# Shaping a nanobody against an XS domain-containing protein

The target is an XS domain-containing protein from Pentapetalae, possibly just one domain of it.

Target sequence: MWPPMVVIMNTQLEQDENEKWLGMGNQELLDNFKDYEKDVKARHSYGPKGHRGMSVLIFESSVVGYMEAERLNKHFENEGTDRDAWDQSLRRILYYPGGQRQLYGYMATKRDLDFFNQHCQGKSKLKFELVSYHERVVNELKQMNENNQQLIWYKNKIAKEQMHSKALEESFTLVSQRLRKE

Starting nanobody, numbered sequentially along the chain: QVQLVESGGGSVQAGGSLRLSCAASGRTDIIYAMAWFRQAPGKERENVAVIFWSDGKAYYAESVKGRFTISRDNAKNTVYLQMNSLKPEDTAVYYCAATRVDSDDYFDENIYNYWGQGTQVTVSS

Backbone model:
Amino acid sequence: MWPPMVVIMNTQLEQDENEKWLGMGNQELLDNFKDYEKDVKARHSYGPKGHRGMSVLIFESSVVGYMEAERLNKHFENEGTDRDAWDQSLRRILYYPGGQRQLYGYMATKRDLDFFNQHCQGKSKLKFELVSYHERVVNELKQMNENNQQLIWYKNKIAKEQMHSKALEESFTLVSQRLRKE
Amino acid sequence: QVQLVESGGGSVQAGGSLRLSCAASGRTDIIYAMAWFRQAPGKERENVAVIFWSDGKAYYAESVKGRFTISRDNAKNTVYLQMNSLKPEDTAVYYCAATRVDSDDYFDENIYNYWGQGTQVTVSS
Repeated sequence: MWPPMVVIMNTQLEQDENEKWLGMGNQELLDNFKDYEKDVKARHSYGPKGHRGMSVLIFESSVVGYMEAERLNKHFENEGTDRDAWDQSLRRILYYPGGQRQLYGYMATKRDLDFFNQHCQGKSKLKFELVSYHERVVNELKQMNENNQQLIWYKNKIAKEQMHSKALEESFTLVSQRLRKE
Repeated sequence: QVQLVESGGGSVQAGGSLRLSCAASGRTDIIYAMAWFRQAPGKERENVAVIFWSDGKAYYAESVKGRFTISRDNAKNTVYLQMNSLKPEDTAVYYCAATRVDSDDYFDENIYNYWGQGTQVTVSS
């Protein structure tokens, strides 16, 4: 799915004096994810009663963006705050003692984005395409191969580190940072 | 709690100008953005213009771009909509709105927490 997106749940705050739900804004949400892609965008699902408690982080539509989204998805899996934890509604921890909010997150699917778009009008709808990761990665590498000596280095690094996703992520992040600065 | 009061509506002939004002009172420190919406008879309410409180950046609907200008007076907590080259199609009730939420969905009325009572603008041909 492109652009790569991660769903963030439990982003609804309190009701205002008109019983309309408030939620986390862009800056408040993005401040939780400063260690990821610097230009990550945030969108929030709104309906007639206000914020719906569902937000989406939108990563760059590239191999870099996909790897960053996958790294965040793995973080939620490792913390036990993923899709399965959220779907078990009777066991959710929304706030810890002291009022710290617990965010839940997972890689977005078509169903998630259809739900996000349920009350959206026109330009508010999230746009996305269903393309396999393999097709997108292969096409991006073909495009890069013609113009950049770093592609040779990058291809060798991926092949060497495929069995160790953490090392692969670190190598890919380094190359991606250099390509963005170009 | 924020209260919004519009003024400056009225009747004008096509090609004329009007200036709407929206005075904000109460907890104005929580305002992130203010906007003008309008609703013509039999139509859905639509965004006209938005101004962000921190940096003063403004955004406009395509139908009013180049004719309308949104501005603010920080000392008075007041937002203005200068409407020039008015057309009969601009006839509507104009509403002032404010949001306390940092969102890129600034054209969506669902993010706005506070609304004025509306002021009528009538443009005759």

All structures here are computed, and every verdict on binding comes from a prediction rather than a measurement.

## Candidate 1: D104G

Swapping D104 for glycine gives a poorer predicted binder than the starting design. The swap removes a negative charge from the nanobody's CDR3 loop and makes its backbone more flexible. Neither version settles into a reliable position on the target, so contacts cannot explain the difference. The starting design remains the running best.

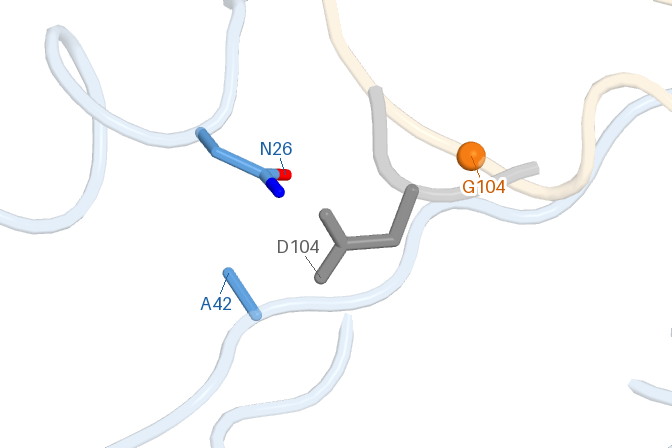
D104G near target N26 and A42, with the old side chain in gray, the new one in orange and the target's residues in blue. Here and below, any dashes link polar atoms that lie close in one sampled model; only those that persist from model to model count as bonds in the text.

## Candidate 2: I111A

With I111A, also in CDR3, the nanobody comes out far ahead in the prediction. It now docks in a well-defined way, with A111 resting against the ring of target Y46. Alanine offers only a methyl group where isoleucine has a bulky, branched side chain, so a plausible reading is that the loop needs something small here to sit close to Y46. This becomes the running best.

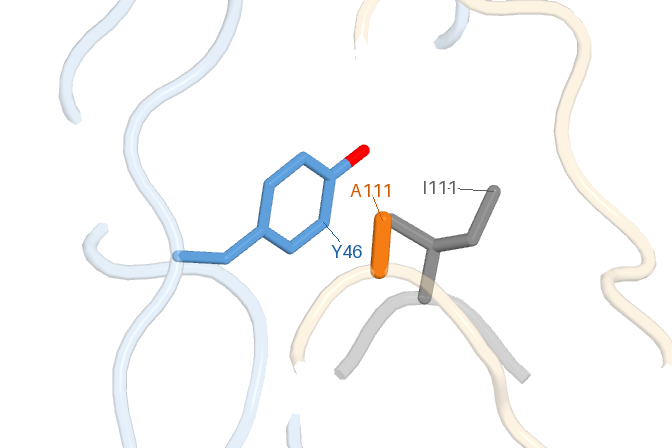
I111A beside target Y46.

## Candidate 3: D108N/Y114W

The CDR3 pair D108N/Y114W falls behind in the prediction. Binder D108 lies against target S124 and shares a backbone hydrogen bond with it, whereas the neutral asparagine only grazes that area. Tryptophan at 114 preserves the tyrosine's hydrogen bond to target E17 but loses its packing there. Binder D105 also stops packing against target H44. The interface seems to loosen in several places, and either swap could be responsible. Both are dropped.

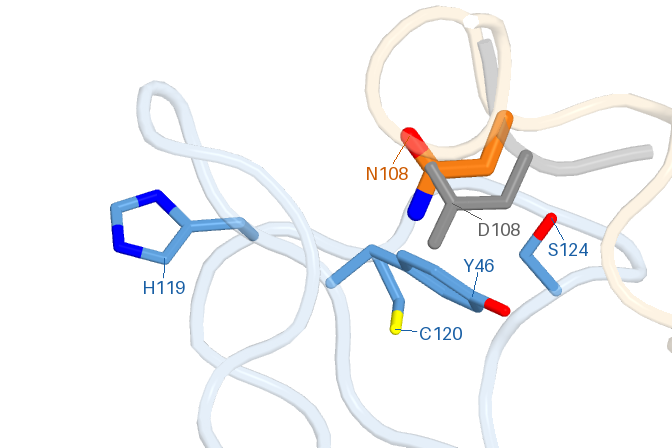
D108N among target Y46, H119, C120 and S124.

## Candidate 4: R100S/D105Y/Y114I

Combining R100S/D105Y/Y114I in CDR3 makes a far poorer predicted binder, with no dependable docking. In the running best, R100 leans on target L22, and Y114 hydrogen bonds to target E17. Binder D105 nestles against target R43, H44 and Y46, forming a salt bridge with R43 and a hydrogen bond to the H44 backbone.

Serine lacks arginine's reach, tyrosine lacks aspartate's charge, and isoleucine has no hydroxyl to offer E17. Any of these could matter, and none is kept.

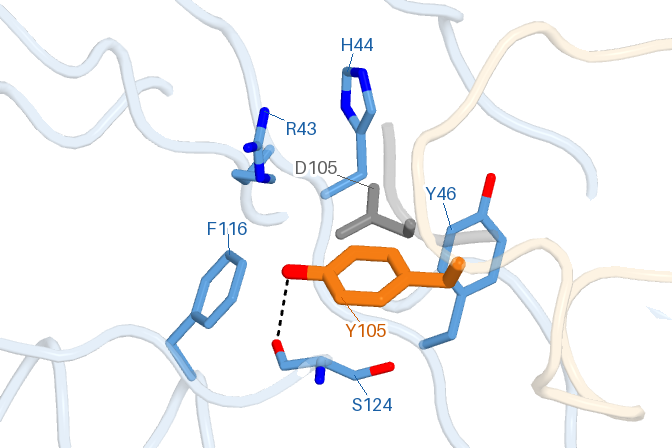
D105Y with target R43, H44, Y46, F116 and S124.

## Candidate 5: D102T/S103T/F107N

The prediction puts D102T/S103T/F107N far behind, again without a trustworthy binding position. In the running best's CDR3, D102 fits against target G25 and N26. It hydrogen bonds to the backbone of N26 and Q27, at the start of a helix, where exposed backbone NH groups typically welcome an aspartate. Binder S103 makes only glancing contact, while F107 rests on target K123.

Two branched threonines may distort this closely fitted stretch, and asparagine gives up phenylalanine's broad nonpolar face. Their effects cannot be separated, and the running best stands.

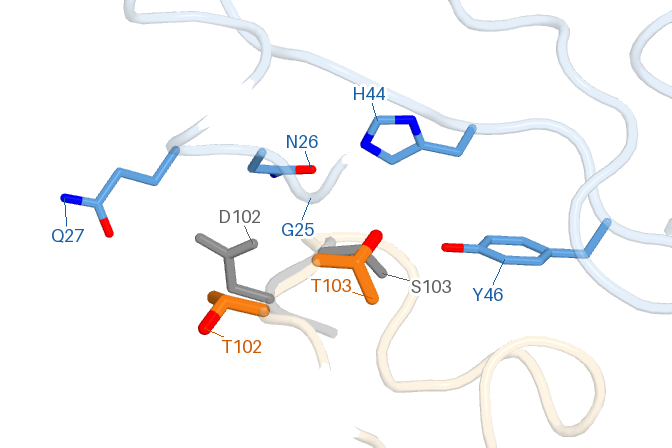
D102T/S103T near target G25, N26, Q27, H44 and Y46.

## Candidate 6: R100W/D102T/D108T

R100W/D102T/D108T is a much poorer predicted binder and is set aside. The model can no longer place it with confidence. These CDR3 swaps disturb the contacts with target L22, the G25 to Q27 stretch and S124, while removing three charged side chains. D102T has now appeared in two candidates that lose their docking, which casts suspicion on it, though it has company both times.

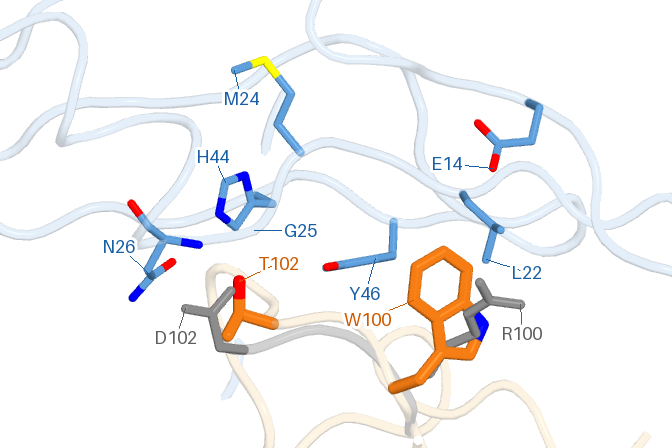
R100W/D102T laid onto the earlier design's pose, near target L22, M24, G25 and N26.

## Candidate 7: N110R

On its own, the CDR3 swap N110R lands far behind in the prediction. Like the asparagine, the arginine lies against target Y46 and G47, and it adds a hydrogen bond to the backbone of target H119. Binder F107 picks up packing on target R43 and S124, while binder D108 loses its backbone hydrogen bond to S124.

The contacts do not readily explain so large a drop. Perhaps the positive charge is unwelcome here, or the long side chain shifts the loop. N110 stays.

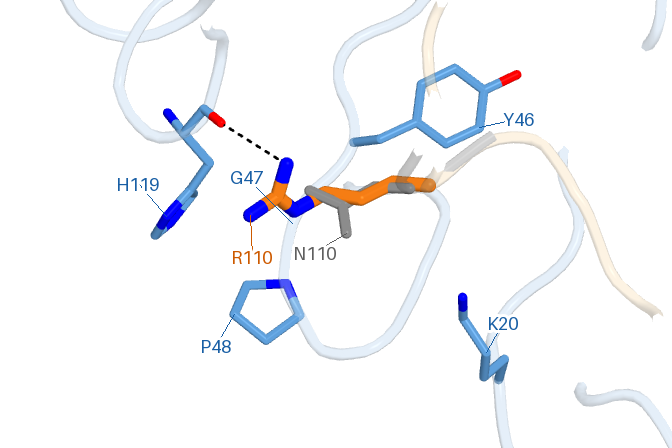
N110R among target K20, Y46, G47, P48 and H119.

## Candidate 8: A111I/Y114R

A111I/Y114R yields a far poorer predicted binder, and its docking becomes uncertain. Isoleucine returns to the CDR3 spot where alanine touches target Y46, and arginine replaces the tyrosine that meets target E17. Arginine could in principle pair with that glutamate, but no stable arrangement emerges. Since the starting design also has I111 and docks unreliably, the reversal is a likely contributor. Neither swap is retained.

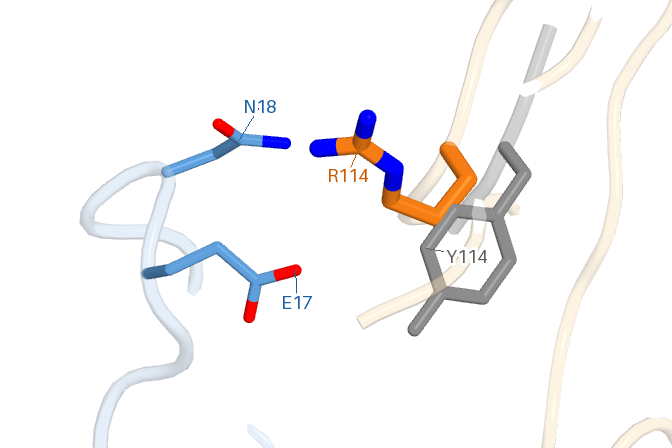
Y114R near target E17 and N18.

## Candidate 9: D105Q/N110Y

The nanobody carrying D105Q/N110Y in CDR3 is a better predicted binder and takes over as the running best. Tyrosine at 110 keeps the contact with target Y46 and G47 and extends it to P48 and H119. A broad, uncharged ring plausibly suits this patch of rings and backbone.

Glutamine at 105 keeps the packing and the hydrogen bond to the target H44 backbone, but gives up the salt bridge with target R43. Binder D104 takes over that bridge, leaving its hydrogen bond to target N26, and binder D108 gains contact with Y46. The tyrosine is an appealing explanation, although neither swap is tested alone.

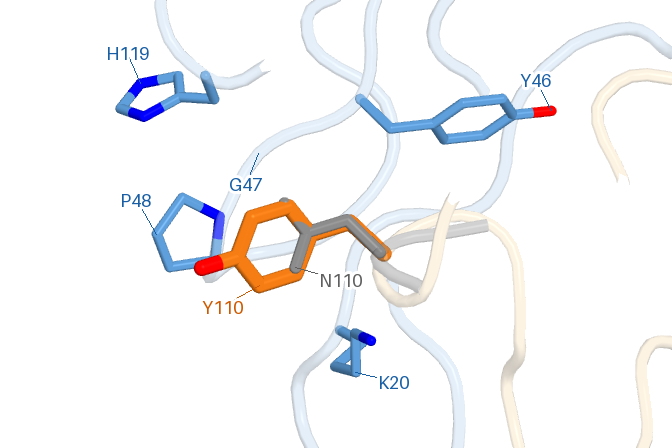
N110Y among target K20, Y46, G47, P48 and H119.

## Candidate 10: F52R

F52R, in CDR2, comes out ahead in the prediction and is carried forward. Neither side chain makes lasting contact with the target, so the effect is probably indirect, perhaps through the way CDR3 sits. Binder D102 gains a backbone hydrogen bond to target N26, while D104 loses its salt bridge with target R43 and D108 loses contact with target Y46. This mixed exchange does not clearly account for the gain.

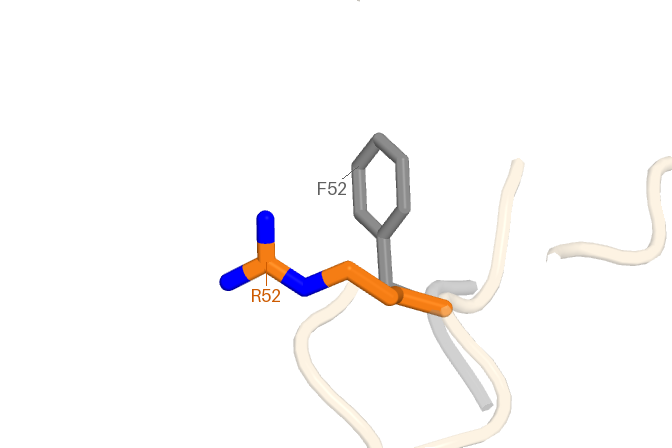
F52R, with no target residue close enough to be drawn.

## Candidate 11: T99M/V101T/Q105D

Adding T99M/V101T/Q105D in CDR3 produces a better predicted binder, the new running best. Position 99 has no regular contact with the target before or after, and position 101 only skims target G23 to G25 in both versions. Aspartate at 105 restores the salt bridge with target R43 while keeping the hydrogen bond to the H44 backbone.

Binder S103 now hydrogen bonds to target Y46, and D108 packs on that ring again, although D102 loses its recently gained backbone bond to target N26. The restored charge pair may help, but the credit belongs to the swaps as a group.

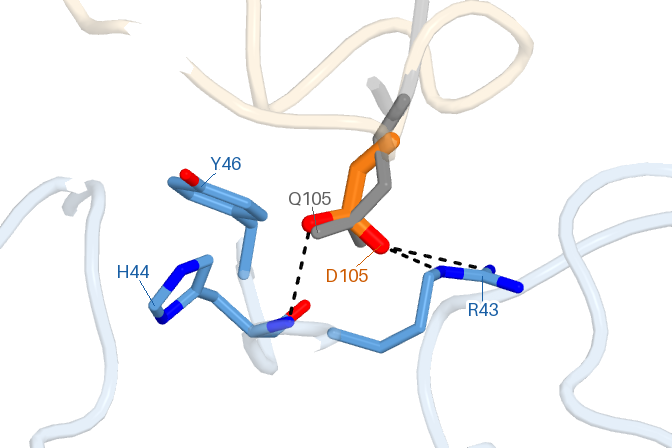
Q105D against target R43, H44 and Y46.

## Candidate 12: D108R

Reversing a CDR3 charge with D108R leaves the design far behind in the prediction. The aspartate lies against target Y46 and S124. The arginine keeps the S124 contact, trades Y46 for C120 and hydrogen bonds to the target H44 backbone. It also brings its positive charge close to target R43, and that repulsion probably outweighs the new contacts. D108 is kept.

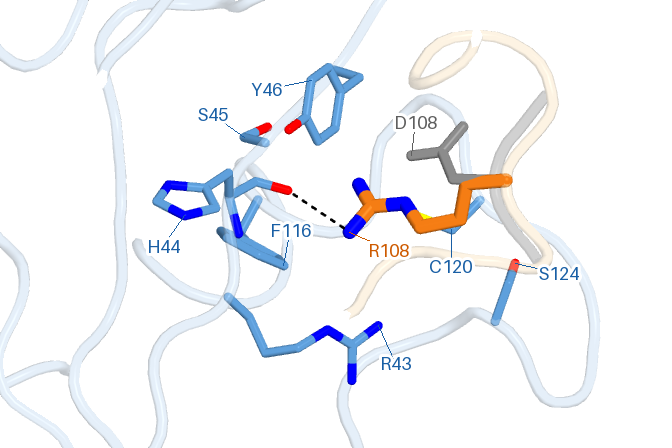
D108R near target R43, H44, Y46, C120 and S124.

## Candidate 13: S103A

S103A comes out about level in the prediction. Removing this CDR3 hydroxyl removes the hydrogen bond to target Y46, and the alanine merely brushes target N26, H44 and Y46. The bond therefore seems to contribute little, perhaps because water can satisfy the same groups. The running best keeps its serine.

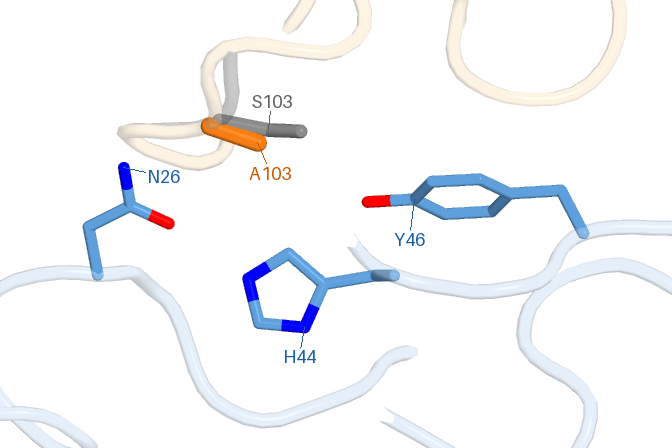
S103A near target N26, H44 and Y46.

## Candidate 14: S103T/A111V

Together, S103T/A111V make a far poorer predicted binder and are discarded. Threonine loses the hydrogen bond to target Y46, but candidate 13 suggests that this costs little. Valine still touches Y46, yet binder D105 and D108 both lose their packing on the ring, and D108 also comes away from target S124.

Extra branched bulk may be propping CDR3 off the surface. That would fit the behaviour of isoleucine at 111, though threonine at 103 could share the blame.

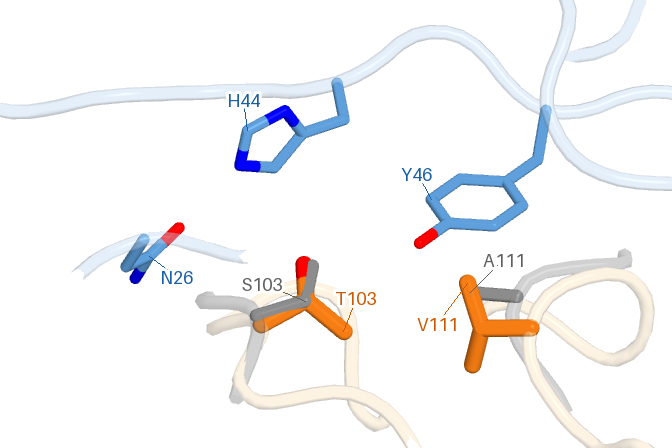
S103T/A111V around target N26, H44 and Y46.

## Candidate 15: D104Y/F107Y

The CDR3 swaps D104Y/F107Y come out behind in the prediction and are not adopted. Tyrosine at 104 replaces a hydrogen bond to target N26 with packing. Tyrosine at 107 keeps the contact with target K123 and extends to S124, and binder D102 regains a backbone hydrogen bond to N26. Losing aspartate's charge and polar contact may outweigh these additions, in keeping with D104G, but F107Y cannot be cleared.

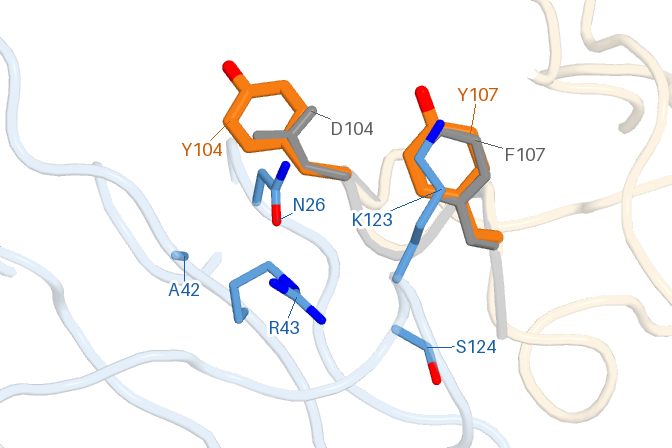
D104Y/F107Y near target N26, A42, R43, K123 and S124.

## What this target wants

The overall best is candidate 11, which differs from the start by F52R/T99M/V101T/N110Y/I111A. It is a far better predicted binder, with a confidently modelled interface.

Final sequence: QVQLVESGGGSVQAGGSLRLSCAASGRTDIIYAMAWFRQAPGKERENVAVIRWSDGKAYYAESVKGRFTISRDNAKNTVYLQMNSLKPEDTAVYYCAAMRTDSDDYFDEYAYNYWGQGTQVTVSS

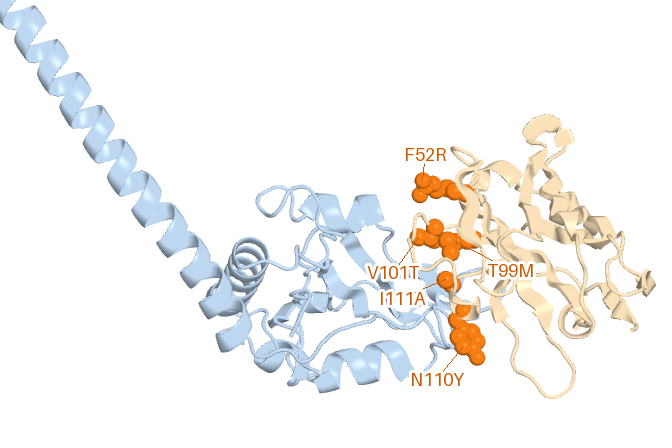
The final complex, with the target in pale blue, the binder in pale orange and the side chains that differ from the start as orange spheres.

The predictions favor a CDR3 that fits closely around target Y46. The clearest preference is for a small side chain at binder position 111, where alanine alone brings a large gain. Next to it, they favor a design with tyrosine at 110, spread across target Y46, G47, P48 and H119.

Aspartates feature throughout the favored loop: D102 at the backbone of target N26 and Q27, D104 at N26, D105 paired with R43, and D108 against Y46 and S124. Glutamine is workable at 105 in a design where D104 can meet R43. Position 103 accepts serine or alanine.

Around this core, binder R100 and F107 offer packing surfaces to target L22 and K123, while Y114 and framework E44 hydrogen bond to target E17 and Q121, respectively. None of these is tested alone. Away from the interface, the predictions prefer arginine to phenylalanine at 52.

They disfavor arginine at 108 or 110, glycine at 104, and the combinations that put threonine at 102 or 103 or a branched side chain at 111. Extra contacts are a poor guide by themselves, since both of those arginines add a hydrogen bond and still give far poorer predicted binders.